Designing a minibinder against the bacterial quinol monooxygenase YgiN

An exposed β-strand edge poses two chemical problems at once: its backbone needs hydrogen-bond partners, and the mixed nonpolar and charged side chains around it need compatible neighbours. The site on YgiN considered here combined such an edge with an adjoining loop and a helical surface.

The target sequence was: MSQLTVIATMRAKPGKEADLQEHLLRLVPQTRTEAGCIDYDLHRLQEDPSVFVMYENWVDRGELDKHLQMPYMRAFGAALPDLLRSPLELQMLDTLSTPRA

The starting binder, 67 residues long, was: SMKEYTVEEGLEIVKNAPNISEDTKETLRKFILEYDKRKDELNVDLKIYAREEDGKWYVMVVEYYRR

Predicted starting complex, target first:
Amino acid sequence: MSQLTVIATMRAKPGKEADLQEHLLRLVPQTRTEAGCIDYDLHRLQEDPSVFVMYENWVDRGELDKHLQMPYMRAFGAALPDLLRSPLELQMLDTLSTPRA
Amino acid sequence: SMKEYTVEEGLEIVKNAPNISEDTKETLRKFILEYDKRKDELNVDLKIYAREEDGKWYVMVVEYYRR
């Protein structure tokens, strides 16, 4: 069994940093209720506070795909072009080390 | 469900979406059109995901890193 690790990077438009953070913080508790969500942790770059990173672990790609279909994800996606200065960036990662228990 | 669309399909969806403001449409068009200029420099793939529900469109433009 291998989980899917995703690094999602979001770069706020100037003046939209707080709005983007608020949107992302609202996603966290909702996403964590999904059975396929293992981890969903929001971060901000120390050297550029307009850049936000969601660290995500999913049971598999199918569970990530279900997440993208949730009503709150549709609402978030609709807001993104007003909030981001560049496209949402996703890195899909293979986990090479054995997870801790 | 969110489906993946081509660049041409995505631009048409954005153009005609009744629920997306003109400023947002311009941002989405820029994301899509600037991709062709950047794709080989940035080593990324562009994915356009969209879902239609009762005439409303929800669009998300995503860049994935290539291996």
């Amino acid at each position: 069994m291998s989980q899917l690790t995703v690094i999602a990077t979001m770069r706020a438009k100037p003046g939209k940093e707080a709005d983007l953070q608020e949107h992302l913080l609202r996603l966290v508790p909702q996403t964590r209720t999904e059975a396929g969500c293992i981890d969903y942790d929001l971060h901000r770059l120390q050297e550029d506070p307009s850049v936000f990173v969601m660290y995500e672990n999913w049971v598999d790609r199918g569970e990530l795909d279900k997440h993208l279909q949730m009503p709150y994800m549709r609402a978030f996606g609709a807001a993104l072009p007003d909030l981001l200065r560049s496209p949402l960036e996703l890195q899909m990662l293979d986990t090479l080390s054995t997870p801790r228990a | 469900s969110m489906k993946e669309y081509t660049v041409e399909e995505g631009l048409e969806i954005v153009k005609n979406a009744p629920n997306i403001s003109e400023d947002t449409k311009e941002t989405l068009r820029k994301f899509i059109l600037e991709y062709d200029k950047r794709k080989d420099e940035l080593n990324v793939d562009l994915k356009i995901y969209a879902r239609e529900e009762d005439g409303k469109w929800y669009v998300m433009v995503v860049e994935y890193y290539r291996r």

All structures and binding changes came from a prediction model's assessment of each variant's interface, and none was measured.

In the starting complex, the binder's second strand paired with the target backbone at Leu88 and Leu90. Its second helix lay against target Pro81 and the loop from Leu84 to Pro87, while its N-terminus reached target Gln69. Each trial mutated the parent, meaning the best design up to that point, and only a superior variant replaced it.

1. E53D, in the binder's first strand, left predicted affinity about the same, and the parent was kept. Glu53 had formed a salt bridge with target Arg74, whereas aspartate, one methylene shorter, made no lasting contact. The ion pair apparently contributed little, as is common where water competes for both charges.

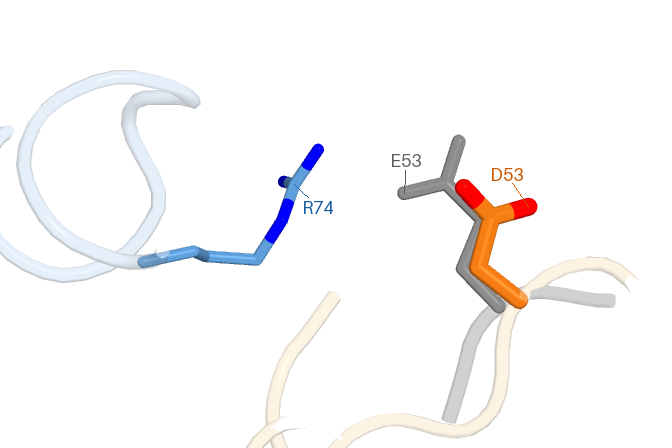
E53D is shown beside target Arg74, with the old side chain in gray, the new one in orange and the target residue in blue. These views use one predicted model apiece and draw its polar contacts as dashes; only those that persist from model to model count as bonds in the text.

2. L28D, R38P and E63V together were predicted to destabilize the complex greatly and were discarded. Binder Leu28 had rested on target Pro81, binder Glu63 had paired with the backbone of target Leu88 and Leu90, and binder Arg38 had made no persistent contact. The variant could not be placed reliably. A charge at a nonpolar contact and a proline within a helix were both plausible causes, but the three mutations were not separated.

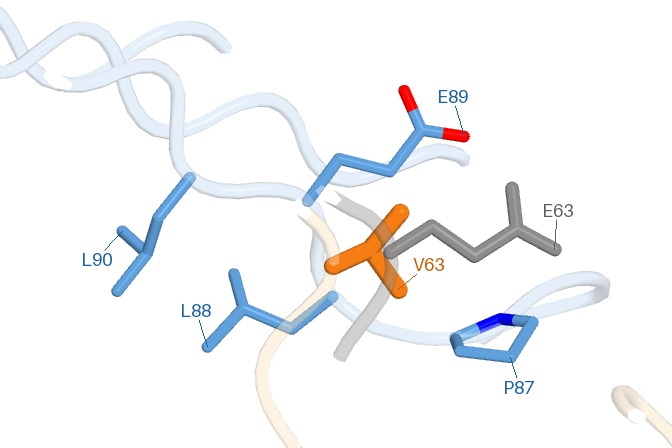
E63V is shown with target Pro87, Leu88, Glu89 and Leu90.

3. T27I, in the second helix, was predicted to weaken binding and was not kept. Thr27 had hydrogen-bonded to target Lys13 and touched target Pro81; with isoleucine, the binding geometry became uncertain. Isoleucine preserves threonine's β-branch but is larger and lacks the hydroxyl, so either added bulk or lost polarity may have been responsible.

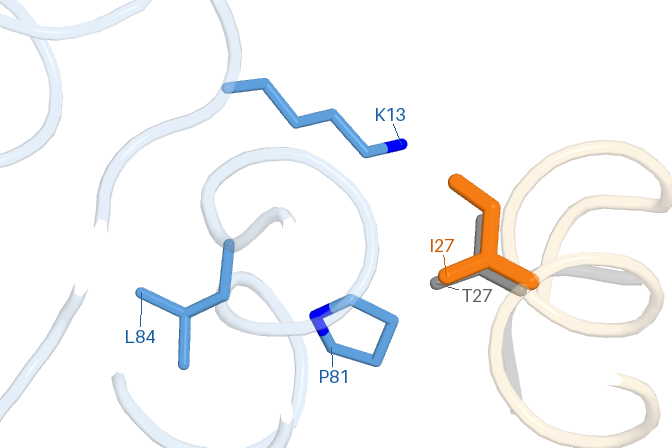
T27I is overlaid on the parent's pose, near target Lys13, Pro81 and Leu84.

4. F31W, one turn further along that helix, was predicted to strengthen binding and gave the new parent. Phe31 had lain along target Leu84, Arg85, Ser86 and Pro87. Tryptophan gave up Arg85 but reached Pro81, suggesting that the larger indole better spanned the target's helix and loop. Elsewhere, binder Met2 gained contact with target Arg74, and binder Met60 with target Gly77.

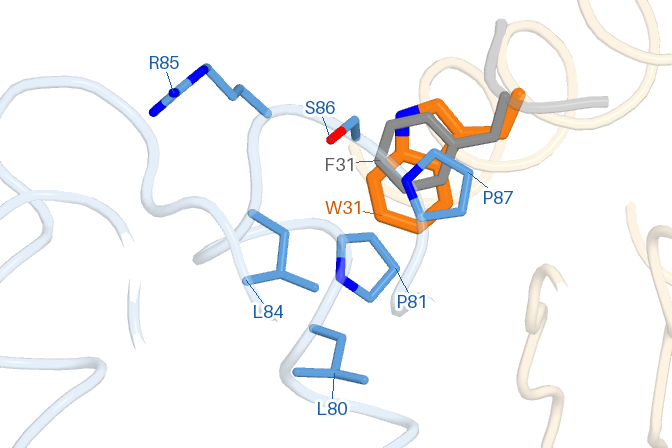
F31W is shown against target Pro81 and the loop from Leu84 to Pro87.

5. S1D made no appreciable difference to predicted binding, so Ser1 stayed. Serine had only grazed target Gln69 in the parent, and aspartate settled against it more fully. Chain ends are often mobile, which may explain why the closer contact brought no benefit.

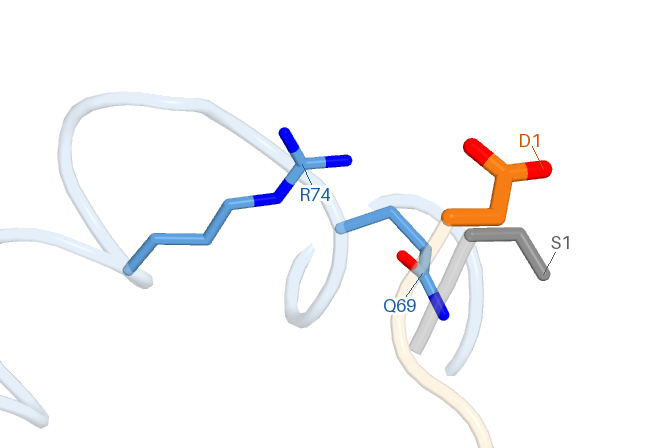
S1D is shown near target Gln69 and Arg74.

6. With Y65K, at the end of the second strand, predicted affinity rose, and the mutation was carried forward. Tyr65 had lain against target Glu89 and Gln91. Lysine retained the Gln91 contact and the backbone hydrogen bond to target Leu90. Binder Tyr35 also came against target Pro87, while binder Glu63 shifted from Pro87 to Glu89. A positive charge may have suited the neighbourhood of these two glutamates, although no salt bridge appeared.

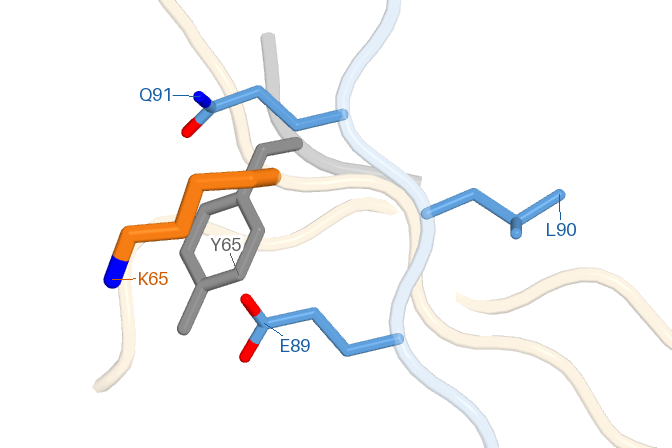
Y65K is shown alongside target Glu89, Leu90 and Gln91.

7. V61S, in the second strand, was far inferior by the score and was rejected. Val61 had packed against the ring of target Pro87, and the serine variant had no well-defined binding mode. Replacing a branched hydrocarbon with a small polar group probably removed nonpolar support beside the paired strands.

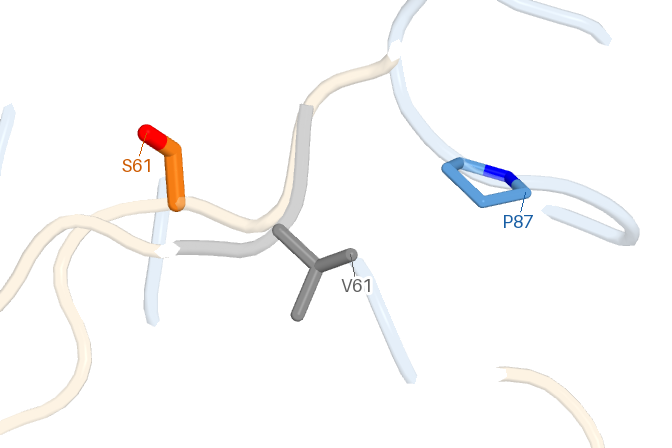
V61S is overlaid on the parent's pose, beside target Pro87.

8. W31Y, V62I and K65Y were together predicted to weaken binding sharply, and the parent stood. Binder Tyr31 hydrogen-bonded to the backbone of target Leu84 but lacked tryptophan's reach to Pro81, and binder Tyr35 lost target Pro87. Ile62 touched target Leu88 and Leu90 just as valine had. Tyr65 formed a hydrogen bond to target Glu89, yet reversed the favorable mutation of trial 6. The new hydrogen bonds evidently did not offset the losses, which could not be assigned to any one mutation.

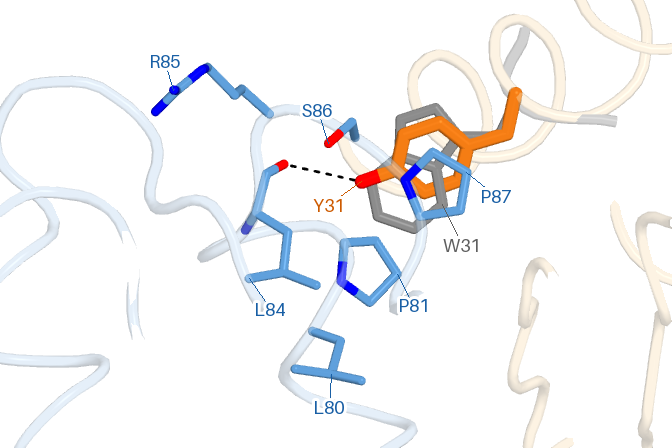
W31Y is shown with target Pro81, Leu84, Ser86 and Pro87.

9. With V61A, predicted affinity fell steeply, and valine was retained. Where Val61 had met target Pro87, no dependable arrangement of the chains now emerged. Because alanine is nonpolar, serine's hydroxyl was unlikely to be the whole explanation for trial 7. Valine's volume and its preference for β-strands probably mattered as well.

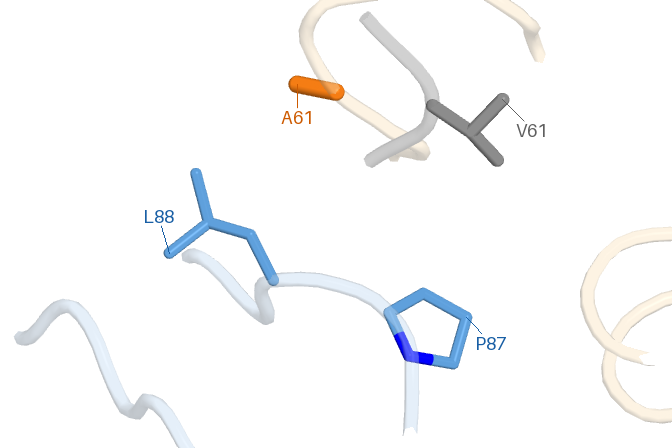
V61A is shown next to target Pro87 and Leu88.

10. The combination of M2H, W31N and V62F was predicted to destabilize the complex severely and was dropped. In the parent, Met2 had contacted target Gln69 and Arg74, Trp31 had bridged target Pro81 and Pro87, and Val62 had met target Leu88 and Leu90. The variant's position was too uncertain for contacts to be read. Loss of the indole was a reasonable suspect, but three parts of the interface had changed at once.

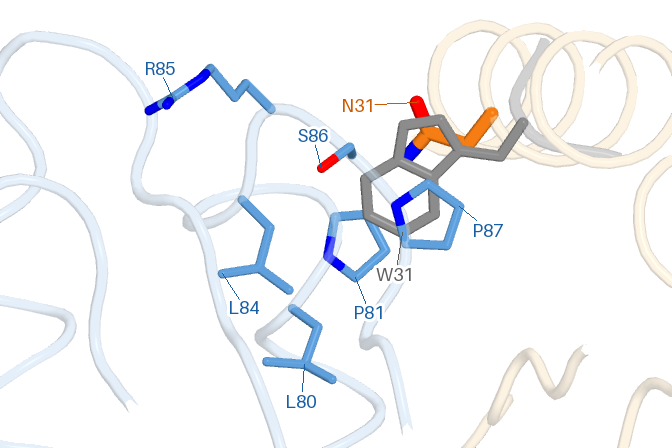
W31N is overlaid on the parent's pose, near target Pro81 and Leu84 to Pro87.

11. T27Y was far inferior to the parent by the score and was not adopted. Thr27 had sat against target Pro81, whereas tyrosine lay against target Lys13 and Arg85. Binder Trp31 lost Pro81, and binder Met2 and Glu53 both lost target Arg74, so the large ring appeared to displace the binder. Together with T27I, this suggested that position 27 had little room to spare.

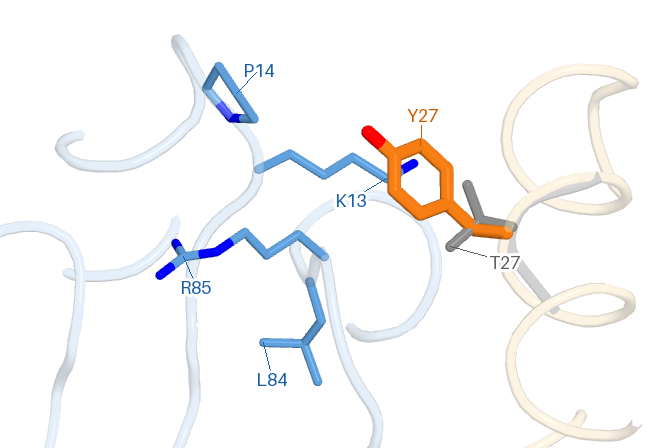
T27Y is shown near target Lys13, Pro14, Leu84 and Arg85, with the parent overlaid on the variant's pose.

12. E63T was predicted to stabilize the complex, and the variant became the parent. Glu63 had held its carboxylate close to that of target Glu89. Threonine kept the backbone pairing with target Leu88 and Leu90, added a hydrogen bond to the Leu88 backbone and touched target Pro87. Binder Trp31 also gained target Arg85. Relief of charge repulsion by a residue well suited to strands was the likely explanation.

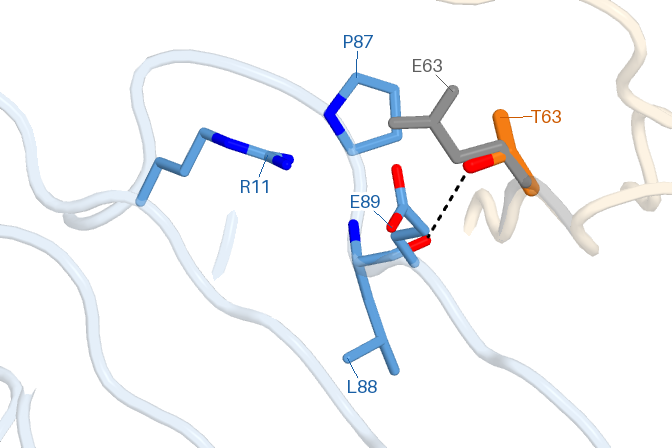
E63T is shown with target Arg11, Pro87, Leu88 and Glu89.

13. V61N was predicted to weaken binding greatly, leaving the parent in place. Valine's contact with target Pro87 again gave way to a poorly determined complex. Asparagine is near valine in size but is polar and lacks a β-branch, so volume alone seemed insufficient. All three replacements pointed to a need for a branched, nonpolar side chain.

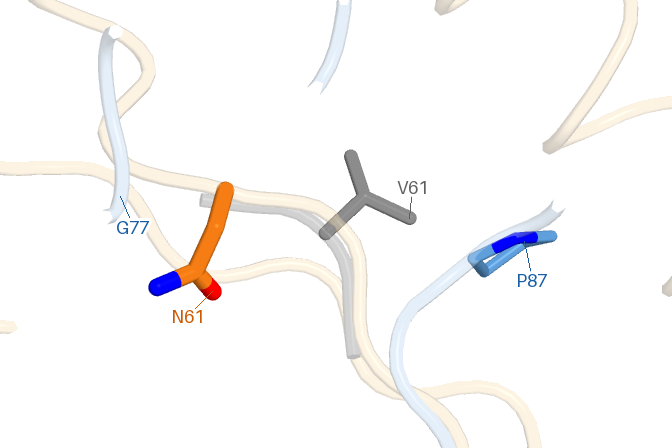
V61N is shown near target Gly77 and Pro87.

14. With M2L, T24A and R51V, predicted affinity rose, and all three were carried forward. Met2 had touched target Arg74 and made a backbone hydrogen bond to Gln69; leucine instead lay on the target helix at Asp65, Leu68 and Gln69. Ala24 kept target Pro81 but lacked threonine's hydrogen bond to target Asp82. Arg51 had placed a positive charge near target Arg74, against which valine now packed. Binder Ser1 and Met60 lost their contacts, and binder Thr63 its extra hydrogen bond. Reduced repulsion and better nonpolar packing may both have helped, but no mutation was tested alone.

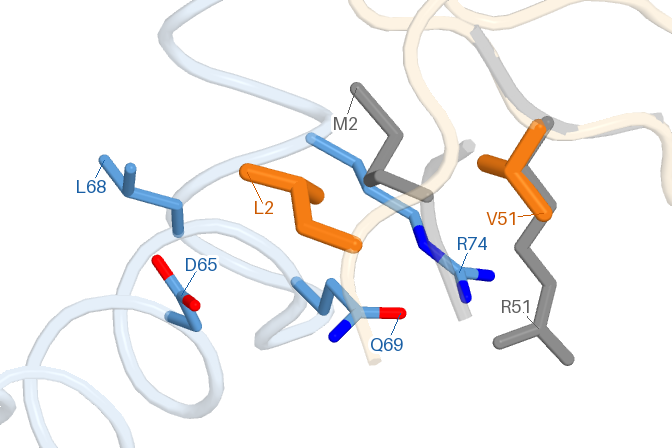
M2L and R51V are shown with target Asp65, Leu68, Gln69 and Arg74, with the parent overlaid on the variant's pose.

15. W31Y, V62F and K65Y produced a large fall in predicted affinity and were discarded. Tyr31 again bonded to the backbone of target Leu84 but lost Pro81 and Arg85. Phe62 added target Leu68 to valine's contacts, while Tyr65 hydrogen-bonded to target Glu89 and lost the backbone bond to Leu90. Among other shifts, binder Val61 left target Pro87. As in trial 8, which shared two of these mutations, new contacts apparently failed to repay poorer packing on the target loop.

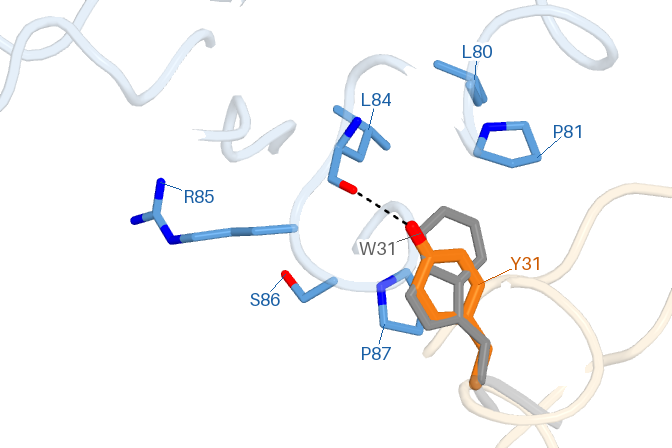
W31Y is shown against target Leu80, Pro81 and Leu84 to Pro87.

16. Y58L, in the second strand, was level with the parent by the score and was not kept. Leucine preserved tyrosine's contact with target Arg74 and added Ala78, and binder Met60 regained target Gly77. Binder Leu2 traded its packing on target Asp65 and Leu68 for a backbone hydrogen bond to Gln69, while binder Val51 lost Arg74. These changes may have cancelled, and the aromatic ring seemed dispensable.

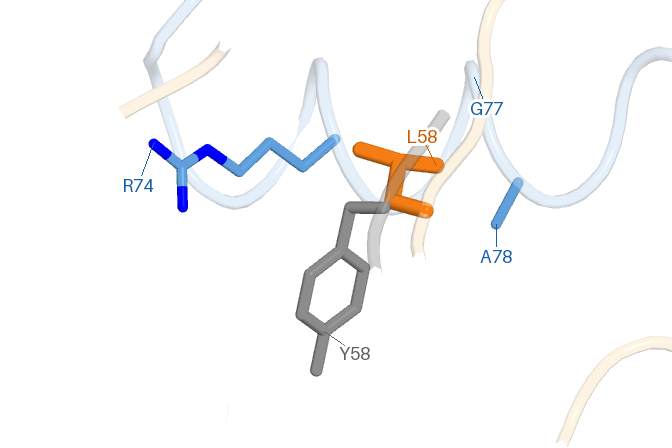
Y58L is shown beside target Arg74, Gly77 and Ala78.

17. T63I left predicted binding essentially unchanged, so threonine remained. Isoleucine maintained the contact with target Pro87 and the backbone bonds to Leu88 and Leu90, and also touched target Glu89. Since either uncharged, β-branched residue served, the gain in trial 12 probably owed more to removing glutamate than to adding a hydroxyl.

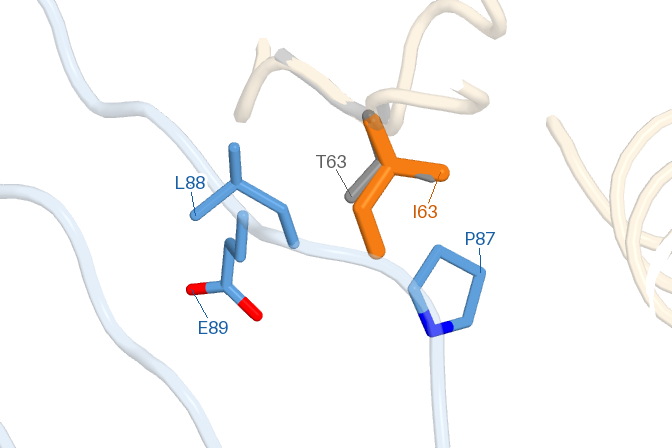
T63I is shown with target Pro87, Leu88 and Glu89.

18. K65H was predicted neither to strengthen nor to weaken binding appreciably, and lysine was retained. Histidine kept the backbone bond to target Leu90 and the contact with Gln91, but lost lysine's contact with Glu89; binder Leu2 also left target Asp65. Histidine is mostly uncharged at neutral pH, so a full positive charge seemed unnecessary here. The contacts did not settle why tyrosine had been less favorable.

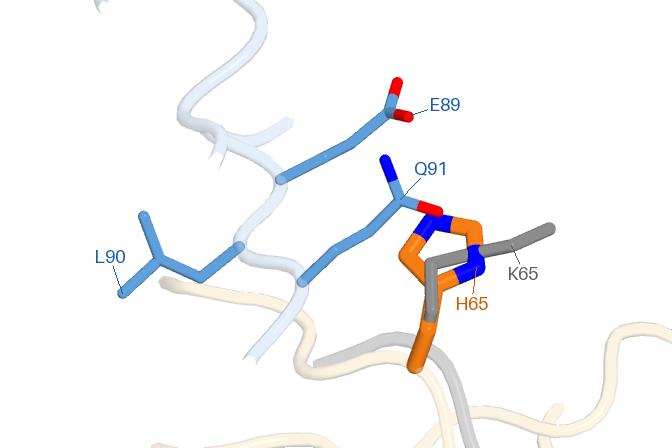
K65H is shown alongside target Glu89, Leu90 and Gln91.

The best design overall was that of trial 14, which carried M2L, T24A, F31W, R51V, E63T and Y65K. It was far superior to the start by the score, and its interface was predicted with confidence.

Its sequence was: SLKEYTVEEGLEIVKNAPNISEDAKETLRKWILEYDKRKDELNVDLKIYAVEEDGKWYVMVVTYKRR

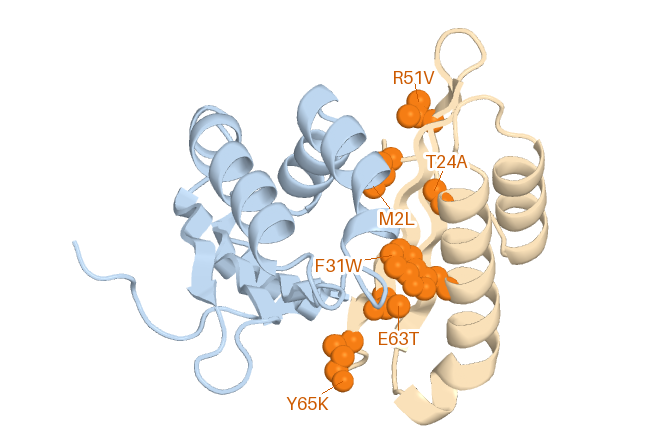
The whole final complex is shown with the target in pale blue, the binder in pale orange and the side chains that differ from the start as orange spheres.

The predictions favored a binder strand paired with the backbone of target Leu88 and Leu90 through positions 63 and 65, with binder Val62 and Tyr64 covering target Leu88, Leu90 and Met92. Beside this pairing, they favored nonpolar packing on the target's two prolines: valine at binder position 61 against Pro87, tryptophan at 31 spanning Pro81 and the loop, and a compact threonine at 27, accompanied on Pro81 by binder Ala24 and Leu28. Binder position 63 did best with an uncharged, β-branched residue, and 65 with lysine or histidine. Leu2 and Val51, favored as a set with Ala24, extended the binder's packing over the target's helical surface, while positions 1, 53 and 58 tolerated the replacements tried.

The predictions argued against small or polar residues at binder position 61, added bulk at 27, and combinations that replaced Trp31, even when these brought new hydrogen bonds. They also suggested keeping like charges away from target Glu89 and, less certainly, target Arg74.